# Tuning an antibody against ribonuclease VapC

The target is the ribonuclease VapC from Actinomycetes.

Target sequence: MIVDTSAVIAILFFEPEADEFFDHLASERAVMSAASYVECSVVTDRATTDRFRRPVNPSDLRAYTRRAVDRIVTDLDILISPVTREQADLARTAHRLYGAGSGSPARLNFGDCFSYALAKDTDQPLLYKGTDFDHTDVRIFRR

Starting antibody Fv, with heavy and light chains each numbered sequentially: VH: QVQLVQSGAEVKKPGSSVKVSCKASGGTFSDLVISWVRQAPGQGLEWMGGIKIFLGLTNYAQKFQGRVTITADESSAYMELSSLRSEDTAVYYCATNEDFALNRLFDYWGQGTLVTVSS VL: DIQMTQSPSTLSASVGDRVTITCRASQNVSNRVAWYQQKPGKAPNLLIYKVSSLHTGVPSRFSGSGSGTEFTLTISSLQPDDLATYYCQQGRRNATFGQGTKVEVK

Modelled complex:
């Protein structure tokens, strides 16, 4: 299966979906786009700063974010796939068809387009949180 | 390698609150996920809730939602239980492991703190 | 919250016996099951995590098995030092313990 950033973030933040996503990722082989892997750290840095505790030191915050993301990737054996030229072309198409300003209810952001691209390129279902990918032609992972 | 040292025994009246501390040493405190587990006399273990230290994120067992508050500072976690009743008489443990595992696991335990609720 | 039901509640066995304790989860907990040993007046000790992985220093006579909703702790040859209460625990966000199994010597 292909895993979107939103599923990894749900696990890291103990969101209601965390247990379901963890169980799926623990039982099947998972691949994540390198772009989505970077996005995990960006989102985690932003969320920590904004929501839960004042960070003591920016260097400590970035070190924590890196450890947190890398721990889940390692523990769940998530393969990080490089972004190929073919995937970049699929991501450009995803943005045109489903991105903001396209008229689609999906309204995929930049990072979403790479999860879409990897799922299409590999013909594998996508695990994600929310409904945005429901409005695309990507196969969705059940539950 | 992680050591957890708890505050001493307490005697409380019904309706009051208790706050138990758990000081951690060894390992990296900010990476810990510290849980609180209680055991009434002659009874089993009961998970109350936990905190991801760095994020300050808490979650609580449904039974204790609204009565328990878990907090932390630079080196210690705290559990406060309010509206105490006689059935809250128990030994209260803090517990963790060295990494921030994706599931609840407890390889390091504090020595326990006896809280007695009596009139 | 997920219920963990242990059986038996109390078990009497002789030194050298094979002892089996079972634990049933009210819903699927995947591989997120641990087993603890507790002696009177002491904090629990982790024995097994991820269903079947022995914690550091745990004797090889302890083993775990199971999947999904059914899990088993086995002591292949009971020793006097194994007299204790044993707890299973599921490790989702809201953890829960089984009610415990006290192991006694005949």
């Amino acid at each position: 299966m292909i895993v979107d950033t939103s599923a990894v973030i749900a696990i890291l933040f103990f969101e209601p979906e965390a247990d379901e996503f963890f169980d799926h990722l623990a039982s099947e082989r998972a691949v994540m786009s390198a772009a989505s892997y970077v996005e995990c750290s960006v989102v985690t840095d932003r969320a920590t700063t904004d929501r839960f505790r004042r960070p003591v030191n920016p260097s400590d915050l970035r070190a924590y974010t890196r450890r947190a993301v890398d721990r889940i990737v390692t523990d769940l054996d998530i393969l990080i796939s490089p972004v190929t030229r073919e995937q970049a072309d699929l991501a450009r198409t995803a943005h045109r068809l489903y991105g903001a300003g396209s008229g689609s209810p999906a309204r995929l952001n930049f990072g979403d387009c790479f999860s879409y691209a990897l799922a299409k390129d590999t013909d594998q279902p996508l695990l994600y949180k929310g409904t945005d990918f429901d409005h695309t032609d990507v196969r969705i992972f059940r539950r | 390698q992680v050591q957890l040292v708890q505050s001493g025994a307490e005697v409380k009246k019904p309706g009051s609150s208790v706050k138990v501390s758990c000081k951690a040493s060894g390992g990296t405190f900010s990476d810990l996920v510290i849980s609180w587990v209680r055991q009434a006399p002659g009874q089993g273990l009961e998970w109350m809730g936990g905190i991801k230290i760095f994020l300050g994120l808490t979650n609580y067992a449904q039974k204790f939602q609204g009565r328990v508050t878990i907090t932390a500072d630079e080196s210690s976690a705290y559990m406060e239980l309010s509206s105490l009743r006689s059935e809250d008489t128990a030994v209260y443990y803090c517990a963790t492991n060295e990494d921030f595992a994706l599931n609840r696991l407890f390889d390091y335990w504090g020595q326990g703190t006896l809280v007695t609720v009596s009139s | 919250d997920i219920q963990m039901t242990q059986s038996p509640s109390t078990l009497s066995a002789s030194v050298g016996d094979r002892v089996t304790i079972t634990c049933r989860a009210s819903q699927n907990v995947s591989n997120r099951v641990a087993w603890y040993q507790q002696k009177p007046g002491k904090a629990p000790n982790l024995l097994i995590y991820k269903v079947s992985s022995l914690h550091t220093g745990v004797p090889s006579r302890f083993s775990g098995s199971g999947s999904g909703t059914e899990f088993t702790l086995t002591i292949s040859s009971l020793q006097p030092d194994d007299l204790a209460t044993y707890y299973c625990q599921q490790g989702r966000r809201n953890a829960t313990f089984g009610q415990g199994t006290k192991v006694e010597v005949k």

All structures and binding outcomes here are computational predictions, and none has been measured.

## 1. What does heavy p.Asp99Tyr / light p.Arg32Ala do?

The pair ranks far lower than the starting design, which remains the baseline. Heavy Asp99 forms a salt bridge with target Arg71, which tyrosine only grazes. Light Arg32 rests against target Phe22 and pairs with target Asp19 and Asp23, whereas alanine makes no lasting contact. Losing complementary charges probably hurts, though neither mutation is tested alone.

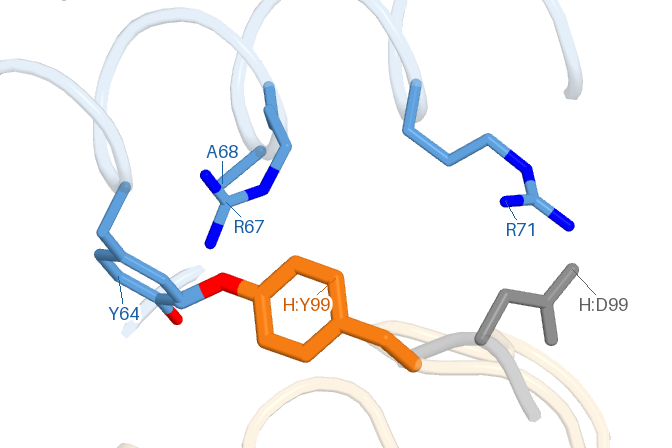
Heavy p.Asp99Tyr near target Arg67 and Arg71, with the old side chain gray, the new one orange and target residues blue. Each close-up shows one of several predicted models, with close polar atoms joined by dashes; the text follows the consensus of the predictions, so the two can differ.

## 2. How does heavy p.Phe54Met / light p.Arg92Gly fare?

It is predicted to strengthen binding and becomes the baseline. Flexible heavy Met54 keeps phenylalanine's hydrophobic contacts with target Leu61 and Tyr64. Light Gly92 gives up salt bridges to target Asp19 and Asp23, but neighboring light Arg93 gains contact with target Pro16 and a hydrogen bond to the target Glu15 backbone. The heavy Ile53 backbone also bonds to target Arg54. The loops may be settling more comfortably, through either mutation or both.

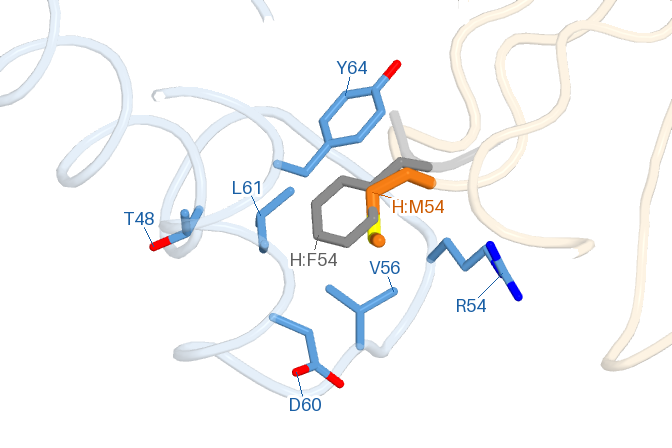
Heavy p.Phe54Met beside target Arg54, Leu61 and Tyr64.

## 3. What follows from heavy p.Leu55Val / light p.Ser30Leu?

Predicted affinity is far lower, so both are dropped. Heavy Leu55 lies among target Phe13, Phe52 and Tyr64. The shorter valine meets target Thr48 and Tyr64 but loses the phenylalanines. Light Leu30 extends serine's contact with target Asp23 to Phe22 and Ala26. Poorer filling of the aromatic patch is one plausible cause, and a greasy side chain beside an acid is another.

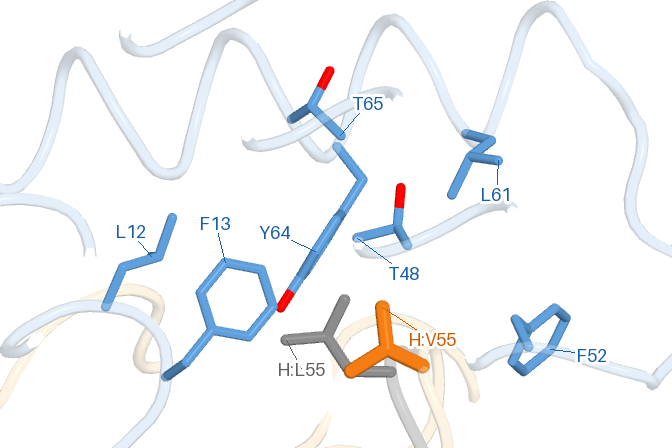
Heavy p.Leu55Val among target Phe13, Thr48, Phe52 and Tyr64.

## 4. Where does heavy p.Leu102Phe / light p.Arg93Leu rank?

It ranks about level, and the baseline stays. Heavy Phe102 retains target Phe22 and Ile72 while trading Asp75 for Ile11 and Arg71. Light Leu93 loses arginine's hydrogen bonds to the target Phe14 and Glu15 backbone, yet still touches Phe14 and keeps its own backbone bond to target Asp19. Both substitutions may be tolerated, or their effects may cancel.

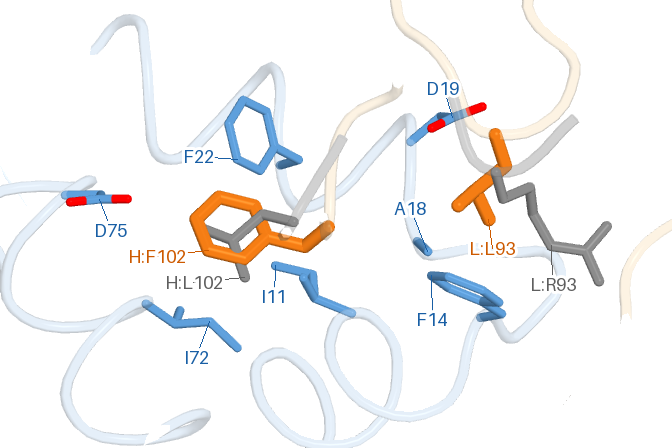
Heavy p.Leu102Phe / light p.Arg93Leu with target Phe14, Asp19, Phe22 and Ile72.

## 5. What happens with heavy p.Met54Ile / light p.Gly92Lys?

This pair underperforms by a wide margin in silico and is discarded. Heavy Ile54 keeps methionine's contact with target Tyr64 but loses Leu61. Light Lys92, like glycine, hardly engages the target, despite the acids nearby. The antibody shifts, and heavy Lys52 loses its hydrogen bond to the target Leu12 backbone. Isoleucine's branching or the loss of glycine's flexibility may disturb the fit.

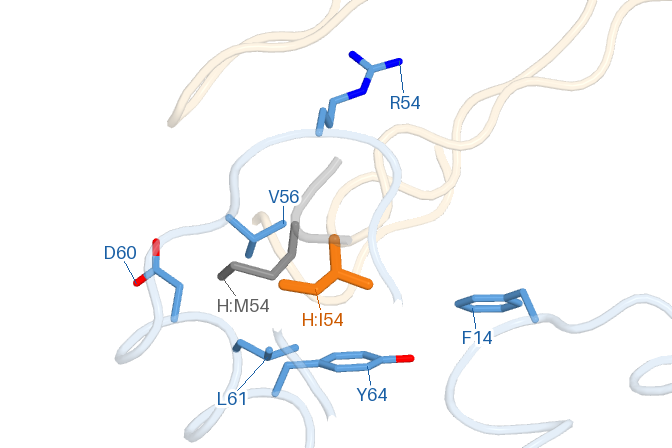
Heavy p.Met54Ile near target Leu61 and Tyr64.

## 6. What is the effect of heavy p.Phe100Leu/p.Asn103Pro?

The design ranks higher, and both mutations carry forward. Heavy Leu100 contacts target Tyr64, Arg67 and Ala68 just as phenylalanine does, so a ring seems unnecessary. Heavy Pro103 settles against target Phe22, which asparagine only brushes, and the heavy Met54 backbone gains a hydrogen bond to target Arg54. Proline offers a nonpolar surface and may stiffen CDR-H3, but its share of the gain is unknown.

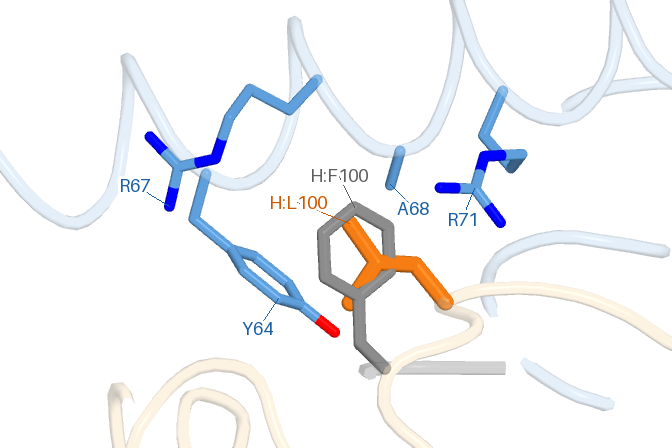
Heavy p.Phe100Leu beside target Tyr64, Arg67 and Ala68.

## 7. How does heavy p.Asp31Ser / light p.Arg93Phe compare?

It is predicted to weaken binding greatly, leaving the baseline unchanged. Serine removes heavy Asp31's salt bridge to target Arg67. Light Phe93 touches target Phe14, Ala18 and Asp19, but its ring cannot replace arginine's hydrogen bonds. Leucine sheds those same bonds in the level-ranking trial 4, which points tentatively to the missing acid or the ring's bulk.

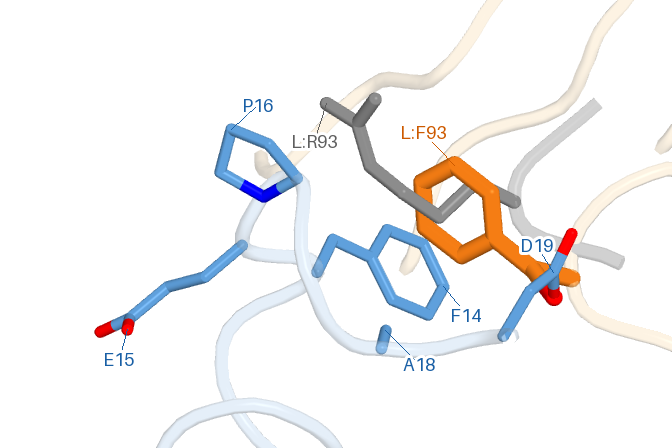
Light p.Arg93Phe near target Phe14, Glu15 and Asp19.

## 8. What does heavy p.Leu57Phe change?

This single mutation ranks far lower and is not kept. The ring retains leucine's contacts with target Phe13 and Phe52 and adds Phe14 and Arg53. Elsewhere, however, heavy Met54 loses its backbone bond to target Arg54, and heavy Asp99 its salt bridge to target Arg71. Extra bulk seems to buy local contact at the expense of the wider fit.

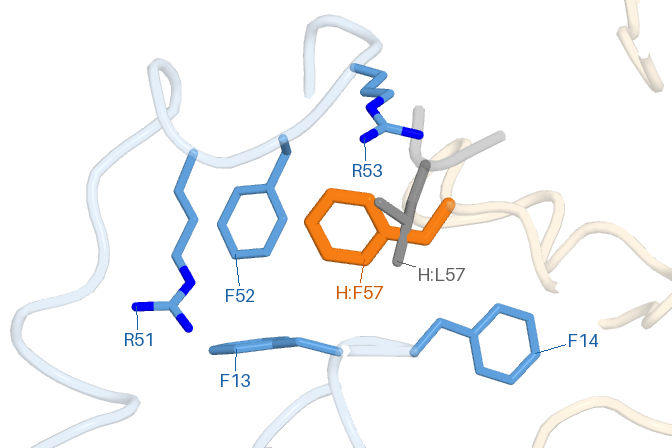
Heavy p.Leu57Phe among target Phe13, Phe14, Phe52 and Arg53.

## 9. What comes of heavy p.Lys52Asp/p.Met54Glu?

Predicted affinity is lower, and the baseline holds. Heavy Lys52 lies along target Phe14 and donates a hydrogen bond to the target Leu12 backbone, roles that short, acidic aspartate cannot fill. Heavy Glu54 leaves target Leu61 and Tyr64 for a salt bridge with Arg71 as the antibody shifts. The new charge pair apparently fails to repay those losses.

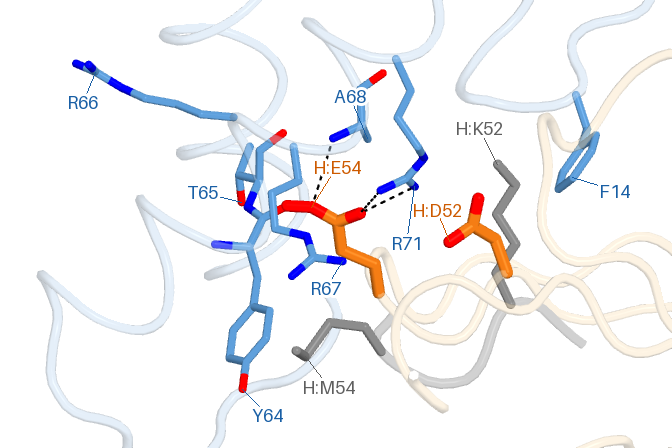
Heavy p.Lys52Asp/p.Met54Glu with target Phe14, Tyr64, Arg67 and Arg71.

## 10. Where does light p.Ser30Gln land?

It underperforms the baseline in silico, so serine stays. Both polar side chains sit against target Asp23 from CDR-L1, and the contacts do not explain the difference.

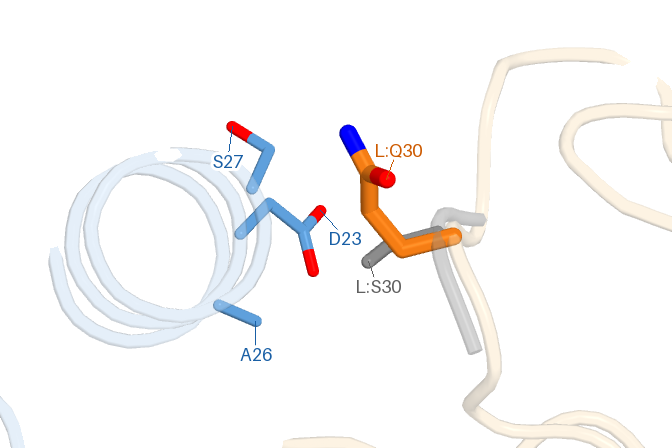
Light p.Ser30Gln near target Asp23, Ala26 and Ser27.

## 11. How does heavy p.Leu102Trp / light p.Asn31Leu perform?

The pair ranks lower and is set aside. Heavy Leu102 now spans target Phe14, Ala18 and Phe22, whereas tryptophan holds only Phe22. Heavy Asp99 also loses its salt bridge to target Arg71. Light position 31 is peripheral with either residue, so an oversized tryptophan is the likelier cause.

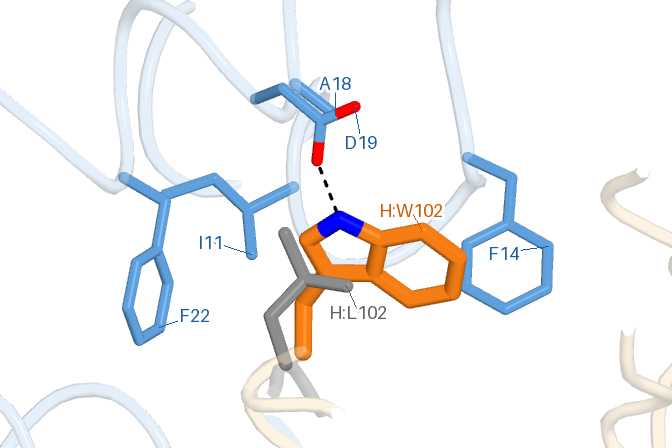
Heavy p.Leu102Trp beside target Phe14, Ala18 and Phe22.

## 12. What results from heavy p.Leu100Asn / light p.Gly92Asp?

Binding is predicted to weaken sharply, and neither mutation survives. Polar heavy Asn100 loses leucine's snug fit against target Tyr64, Arg67 and Ala68. Light Asp92 puts a negative charge near target Asp23, where glycine has none. Lost packing and charge repulsion could both contribute.

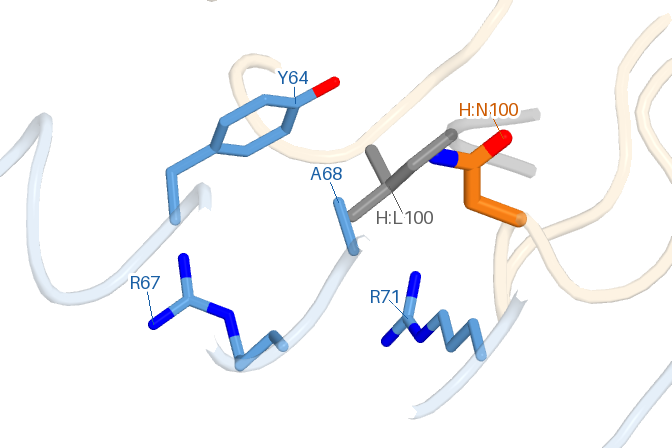
Heavy p.Leu100Asn near target Tyr64, Arg67 and Ala68.

## 13. What about heavy p.Leu55Tyr / light p.Arg32His?

Its predicted affinity is lower, so the baseline stands. Heavy Tyr55 keeps leucine's contacts with target Phe13 and Tyr64, adding Phe52, Leu61 and a hydrogen bond to Thr65. Light His32 stays against target Phe22 but, being mostly neutral, lacks arginine's salt bridge to target Asp23. That loss, or crowding by tyrosine, may outweigh the gains.

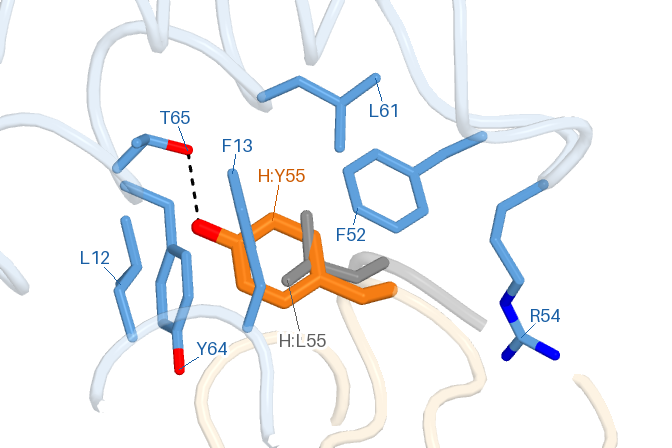
Heavy p.Leu55Tyr among target Phe13, Phe52, Tyr64 and Thr65.

## 14. How does heavy p.Gly56Asp fare?

It outperforms the baseline in silico and replaces it. Glycine merely skims target Arg54. Aspartate nestles against target Phe52 and Arg53, forms a salt bridge with Arg53 and hydrogen-bonds to that residue's backbone, while its own backbone bonds to target Arg51. Although heavy Met54 loses its bond to target Arg54, matching an acid to this arginine-rich loop probably more than compensates. Here the gain belongs to a single mutation.

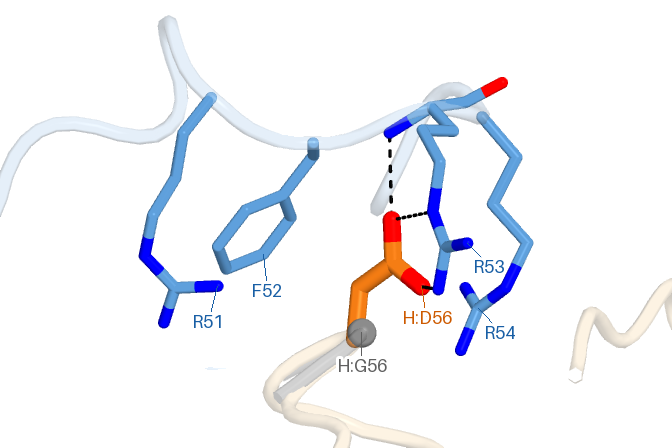
Heavy p.Gly56Asp beside target Arg51, Phe52, Arg53 and Arg54.

## 15. What does heavy p.Asp31Gln/p.Met54Tyr do?

It ranks lower and is not adopted. Heavy Gln31 still reaches target Arg67, but a neutral hydrogen bond replaces the salt bridge. Heavy Tyr54 keeps target Leu61 and Tyr64 and bonds to the Leu61 backbone, while heavy Asp56 loses its bond to the target Arg53 backbone. Either the missing charge or the larger ring could be responsible.

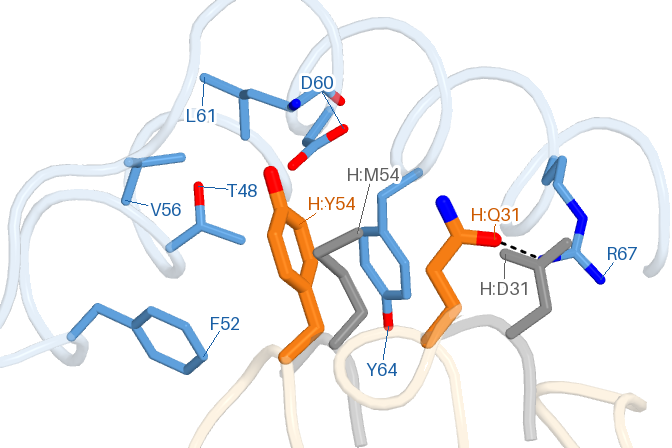
Heavy p.Asp31Gln/p.Met54Tyr with target Val56, Leu61, Tyr64 and Arg67.

## What does VapC want from a binder?

The best design combines heavy p.Phe54Met/p.Gly56Asp/p.Phe100Leu/p.Asn103Pro with light p.Arg92Gly. It ranks far higher than the start, and its interface is predicted with confidence.

Final sequence: VH: QVQLVQSGAEVKKPGSSVKVSCKASGGTFSDLVISWVRQAPGQGLEWMGGIKIMLDLTNYAQKFQGRVTITADESSAYMELSSLRSEDTAVYYCATNEDLALPRLFDYWGQGTLVTVSS VL: DIQMTQSPSTLSASVGDRVTITCRASQNVSNRVAWYQQKPGKAPNLLIYKVSSLHTGVPSRFSGSGSGTEFTLTISSLQPDDLATYYCQQGGRNATFGQGTKVEVK

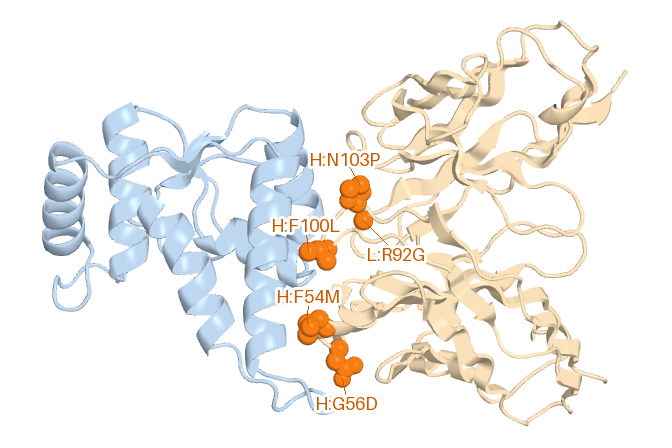
The final complex, with the target pale blue, the binder pale orange and side chains that differ from the start as orange spheres.

The predictions favor medium-sized hydrophobic side chains against the target's aromatic surface. In CDR-H2, heavy Met54, Leu55 and Leu57 cover target Phe13, Phe14, Leu61 and Tyr64. In CDR-H3, heavy Leu100 meets target Tyr64 and Ala68, while heavy Leu102 and Pro103 meet target Phe22.

Around that core they favor matched charges: acids at heavy 31 and 56 for target Arg67 and Arg53, and arginine at light 32 for target Asp23. Heavy Lys52 and light Arg93 supply hydrogen bonds to the target backbone, although the latter appears more replaceable. Light 92 fares best as glycine among the combinations tried.

The predictions discourage removing those charges, placing an acid at light 92, shortening heavy Leu55 or making heavy 100 polar, though these lessons come from paired mutations. They also caution against extra bulk, most clearly at heavy 57, where a larger side chain touches more of the target yet gives much lower predicted affinity.